The starting design is a nanobody that sits across a helical surface of its target, a TPR repeat-containing protein from Chloroflexota.

Target sequence: MSERAAAHIDRGWELHAQRQYEQAIEEFRKAIEVDGNAIDAYYGLGLAAKAAGRKETAIAAFEKVLTLLPTVEDRGKAQILSRLTQAHLQWLRGSNGEA

Starting nanobody: DVQLVESGGGLVQPGGSLRLSCVASGFTFGDEHMGWVRQAPGKGLEWVSYILISGRTYYADSVEGRFAISRDNAKNTLYLQMNRLKPEDTAVYYCAKEYLLIYGSFRLLKKIAGQGTQVTVSS

All structures and binding effects described here are computed, not measured. Residues are numbered sequentially along each chain, not by an antibody scheme.

On one side of the interface, the binder's His33, Trp47, Tyr50, Ile53 and Tyr58 cover the target helix that carries Ile80, Arg83, Leu84, His88 and Trp91. On the other, the binder's long loop lays Tyr99, Tyr103 and Leu108 against target Trp13, while its Arg107 and Lys111 form salt bridges in the acidic patch of target Asp10 and Glu14. Each variant is compared with the baseline, the best design so far.

The first variant is Y103F. Binder Tyr103 rests against target Ile9, Asp10 and Trp13 and hydrogen-bonds to Asp10. The mutation is predicted to be tolerated, with no real change, and the baseline stays. Phe103 keeps Trp13 and now meets target Asp40, Tyr43, Lys77 and Leu81, so new packing may offset the lost hydrogen bond.

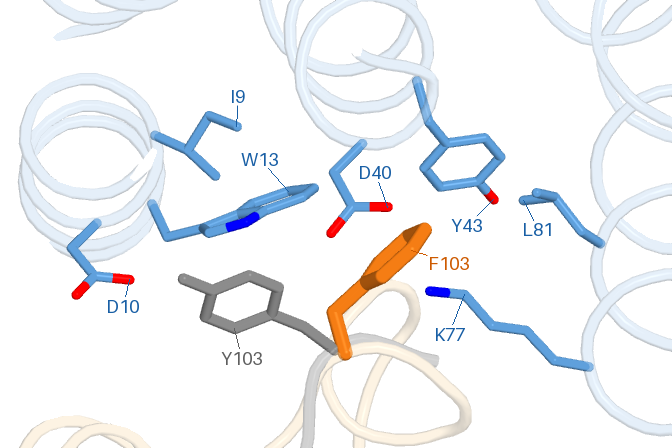
Y103F, with the old side chain gray, the new one orange, and target Ile9, Asp10, Trp13, Asp40, Tyr43, Lys77 and Leu81 blue. In every panel, a dashed line is a polar contact in that particular model; the text counts only contacts that most of the models share.

E32L replaces a binder glutamate that only grazes target His16. This variant comes out far ahead in the prediction and becomes the baseline. Leu32 settles against target Leu47, and target His88 gains a hydrogen bond from binder His33 and packing from Ile53, though it loses packing from Glu98. Trading a little-used charge for a hydrophobic contact probably helps seat the neighboring residues.

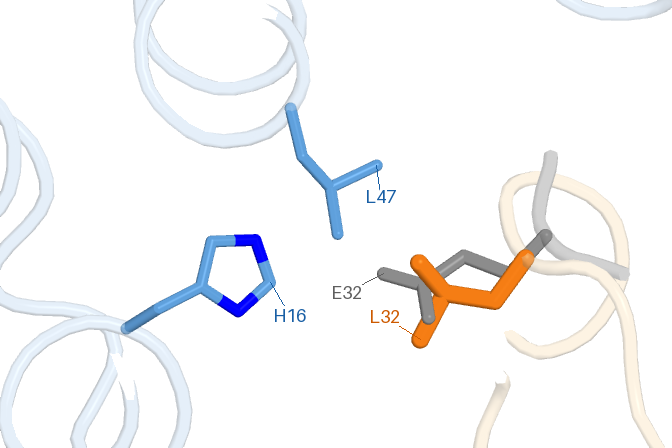
E32L, shown with target His16 and Leu47.

Binder Ile53 now lies against target Ala87, His88 and Trp91, and I53H puts an imidazole there. The mutation is predicted to be very damaging. Of those partners, His53 retains only Ala87, which suggests that a branched, nonpolar side chain fits against the target's rings better than a flat, polar one.

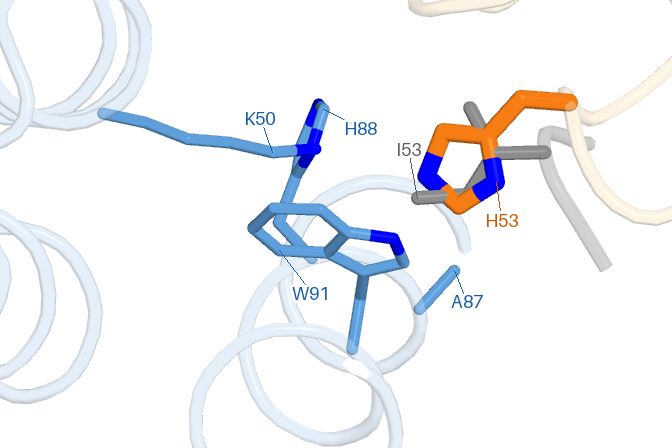
I53H among target Lys50, Ala87, His88 and Trp91.

D31N removes the charge from binder Asp31, which lightly touches target Lys50 and His88. It comes out behind in the prediction. Asn31 is also peripheral, brushing target Lys50 and Trp91. The contacts explain little, although a weaker attraction to the positive lysine is plausible.

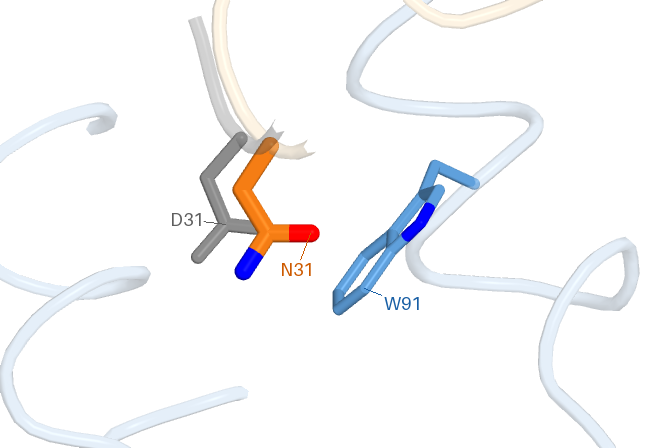
D31N, shown with target Trp91.

S54D adds a charge at binder Ser54, which has no lasting contact with the target. The mutation is predicted to be advantageous and joins E32L in the baseline. Asp54 only skims target Ala87 and Gln90, too little to account for the gain. It may act through electrostatics or by steadying its own loop.

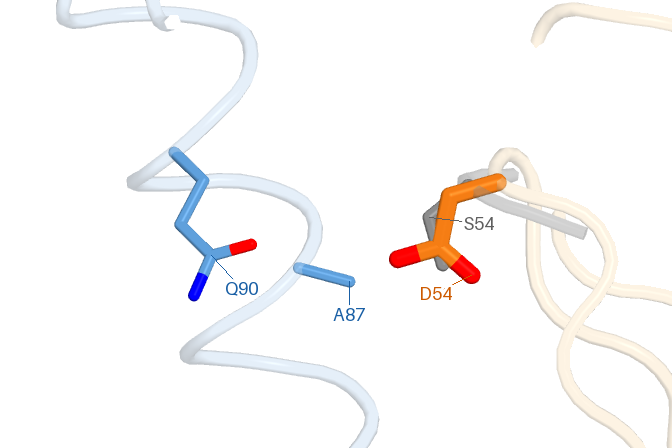
S54D beside target Ala87 and Gln90.

Y50V shortens binder Tyr50, which spans target Ile80, Arg83 and Leu84 and hydrogen-bonds to Arg83. The prediction puts this variant far behind. Val50 still touches Ile80 and Leu84 but loses Arg83 entirely. Hydrophobicity alone seems insufficient here, since tyrosine also supplies reach and a polar tip.

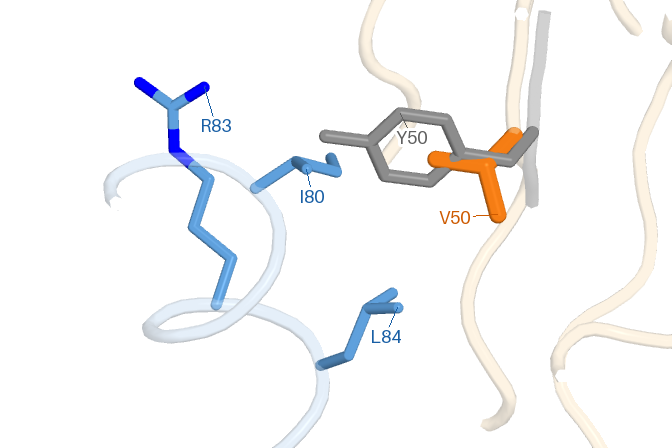
Y50V with target Ile80, Arg83 and Leu84.

F27Y and Y99N are made together. Binder Phe27 is in faint contact with target Arg19, while Tyr99 leans on target Trp13, His16 and Leu47. The pair comes out about level in the prediction and is not kept. Tyr27 stays marginal, and Asn99 holds on to Trp13 alone. The extra packing of Tyr99 may be dispensable, but the mutations could also offset each other.

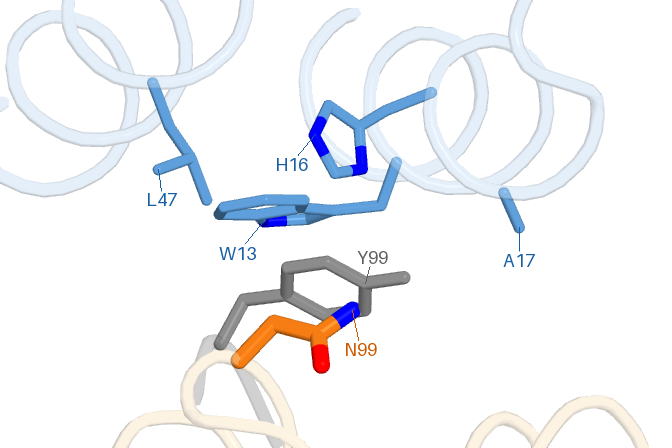
Y99N with target Trp13, His16, Ala17 and Leu47.

H33F alters binder His33, which packs against target Leu84 and His88 and hydrogen-bonds to both the Leu84 backbone and His88. It is predicted to be severely damaging. Phe33 touches the same residues plus Ala87 but cannot make the hydrogen bonds, and binder Ile53 loses target Trp91. Ring packing apparently cannot replace the imidazole's polar interactions.

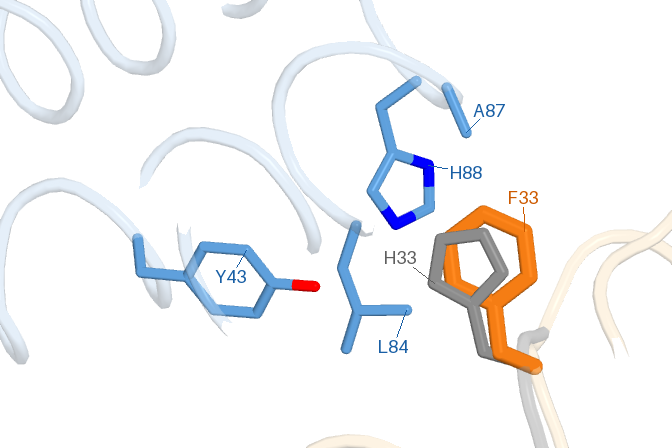
H33F among target Tyr43, Leu84, Ala87 and His88.

Another variant combines H33Y with Y103M. Binder His33 grips target Leu84 and His88 as before; Tyr103, in this baseline, contacts target Ile9, Trp13 and Asp40 and hydrogen-bonds to Trp13. The variant falls far behind in the prediction. It cannot be placed reliably on the target, so there are no new contacts to interpret. Tyrosine may be too bulky at position 33, but the effect of Y103M cannot be separated out.

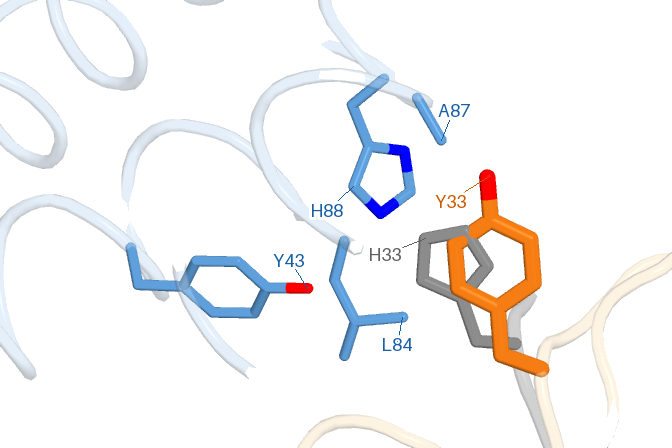
H33Y, shown with target Tyr43, Leu84, Ala87 and His88.

L108G and K111L both change the binder's long loop, where Leu108 rests on target Trp13 and Lys111 forms a salt bridge with target Glu14. Together they come out ahead in the prediction, and both enter the baseline. Gly108 just reaches Glu14, while Leu111 covers target Ala17, which binder Val2 no longer packs against. A leucine on this small nonpolar surface, or glycine's backbone freedom, may outweigh the lost contacts, but neither mutation can be credited alone.

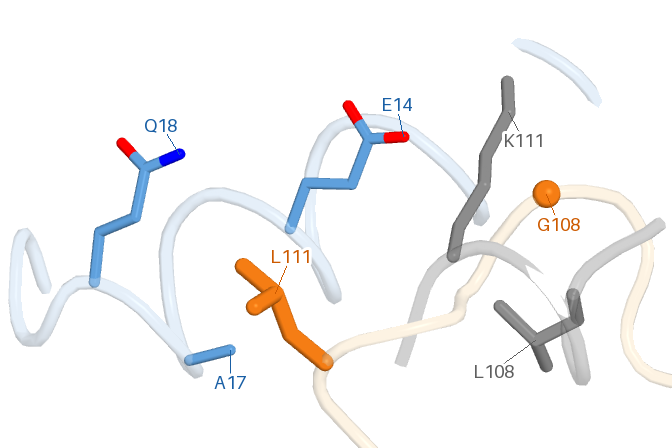
L108G and K111L with target Glu14, Ala17 and Gln18, the old binder laid onto the new pose.

R56N replaces binder Arg56, which makes only glancing contact with target Ala87 and Gln90. The predicted damage is large. Asn56 has no stable target partner; elsewhere, binder Leu52 gains target Arg83 and Ile53 gains Ala87, while Leu111 leaves Ala17. These shifts do not readily explain so large an effect. Arginine may help organize its loop, perhaps with nearby binder Asp54.

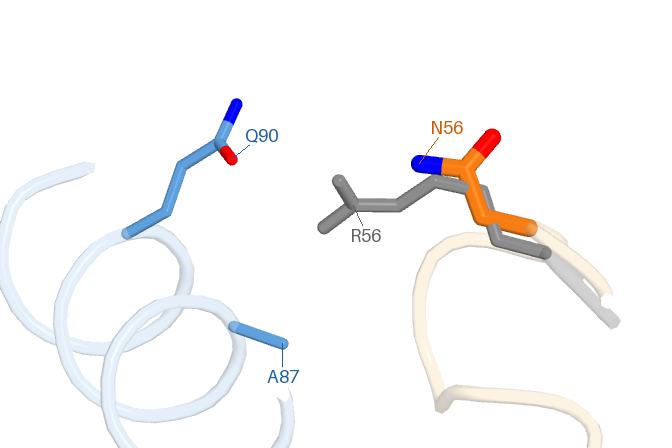
R56N beside target Ala87 and Gln90.

Y50R puts a positive charge where binder Tyr50 covers target Ile80 and Leu84 and bonds to Arg83. This variant comes out far behind in the prediction. Arg50 keeps only Ile80, and binder Trp47 loses its hold on that residue. As with valine, losing the Arg83 interaction is a likely cause, here possibly compounded by charge repulsion.

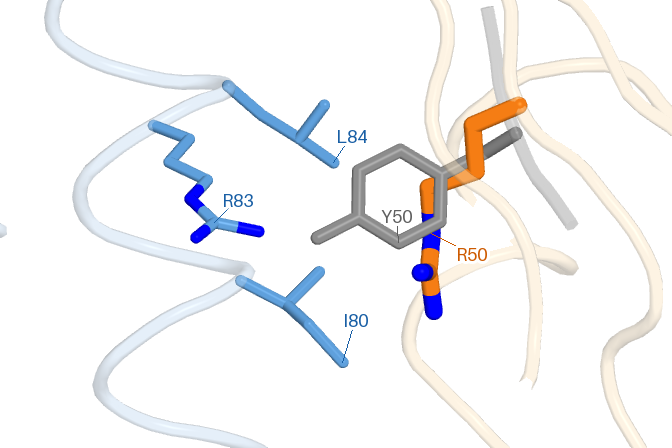
Y50R with target Ile80, Arg83 and Leu84.

D54S restores the original serine in place of binder Asp54, which sits at the fringe of target Ala87 and Gln90. The reversal is predicted to be strongly damaging. Ser54 again finds no consistent partner, and packing shifts along the binder's long loop, with Leu111 losing target Ala17. Both directions of the exchange thus favor aspartate, although its direct contacts do not show why.

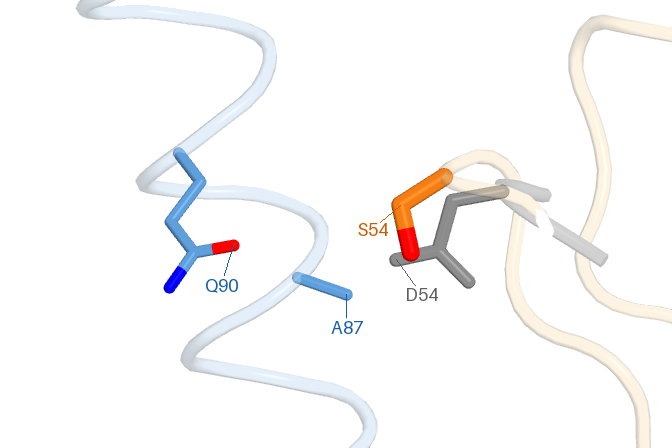
D54S beside target Ala87 and Gln90.

H33M substitutes methionine for binder His33, which nestles against target Leu84 and His88 with a hydrogen bond to each. The mutation is predicted to be highly damaging, and no dependable model of the complex emerges. Like phenylalanine, methionine probably cannot stand in for the imidazole's hydrogen bonds.

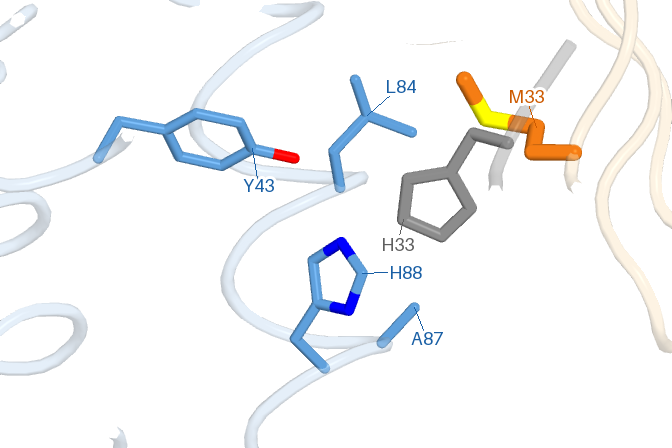
H33M, shown with target Tyr43, Leu84, Ala87 and His88.

Y50R is next paired with Y58D. Both binder tyrosines lie against target Arg83, and Tyr50 also hydrogen-bonds to it and covers Ile80 and Leu84. The prediction places the pair far behind the baseline. Asp58 forms a salt bridge with Arg83, but Arg50 again retains only Ile80, and binder Trp47 again loses that contact. The new charge pair apparently cannot make up for the disruption already seen with Y50R alone.

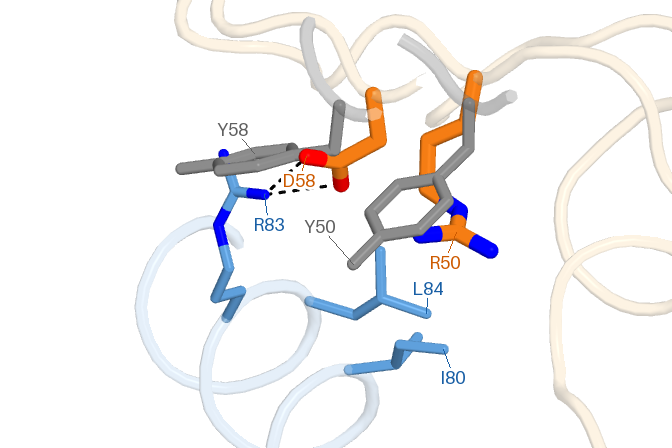
Y50R and Y58D with target Ile80, Arg83 and Leu84.

R56S comes together with Y58F. Binder Arg56 brushes target Ala87 and Gln90, and Tyr58 rests on target Arg83. This variant comes out far behind in the prediction. The binder shifts on the target: Ser56 has no regular partner, and Phe58 moves onto target Ile80 and Leu84. Binder Tyr50 loses target Arg83, and Leu32 loses target Leu47. Those losses may explain the result, but neither mutation can be blamed alone.

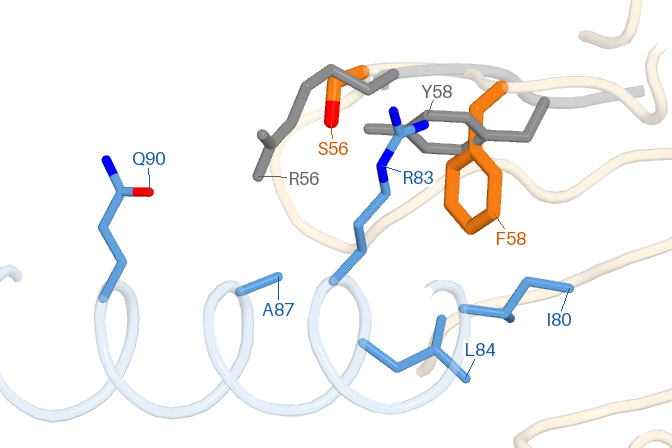
R56S and Y58F with target Ile80, Arg83, Leu84, Ala87 and Gln90.

The best design overall carries E32L, S54D, L108G and K111L. It comes out far ahead of the start in the prediction, with a confidently modelled interface.

Final nanobody: DVQLVESGGGLVQPGGSLRLSCVASGFTFGDLHMGWVRQAPGKGLEWVSYILIDGRTYYADSVEGRFAISRDNAKNTLYLQMNRLKPEDTAVYYCAKEYLLIYGSFRGLKLIAGQGTQVTVSS

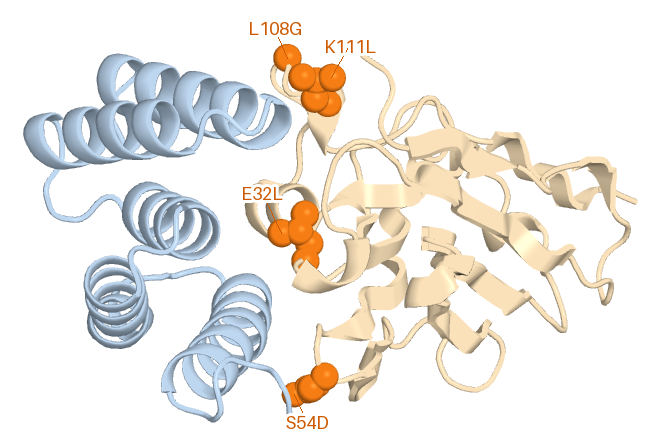
The whole final complex, with the target pale blue, the binder pale orange, and the side chains that differ from the start as orange spheres.

Against this target, the predictions favor nonpolar packing combined with a few well-placed hydrogen bonds. The binder's clearest anchors are histidine at 33, bonded to target His88 and the Leu84 backbone, and tyrosine at 50, covering target Ile80 and Leu84 while bonding to Arg83. Aliphatic side chains suit position 32, against target Leu47, and position 53, against target His88 and Trp91. At the rim, binder Asp31, Asp54 and Arg56 are preferred over the neutral replacements tried, despite their sparse contacts.

The binder's long loop appears more adaptable. Glycine at 108 and leucine at 111 are favored as a pair, while Tyr99 stays on target Trp13 and Arg107 keeps its salt bridge to target Asp10. The changes to avoid are those that remove the imidazole at 33, put a short or positive side chain at 50, place a polar ring at 53, or strip the rim of those charges.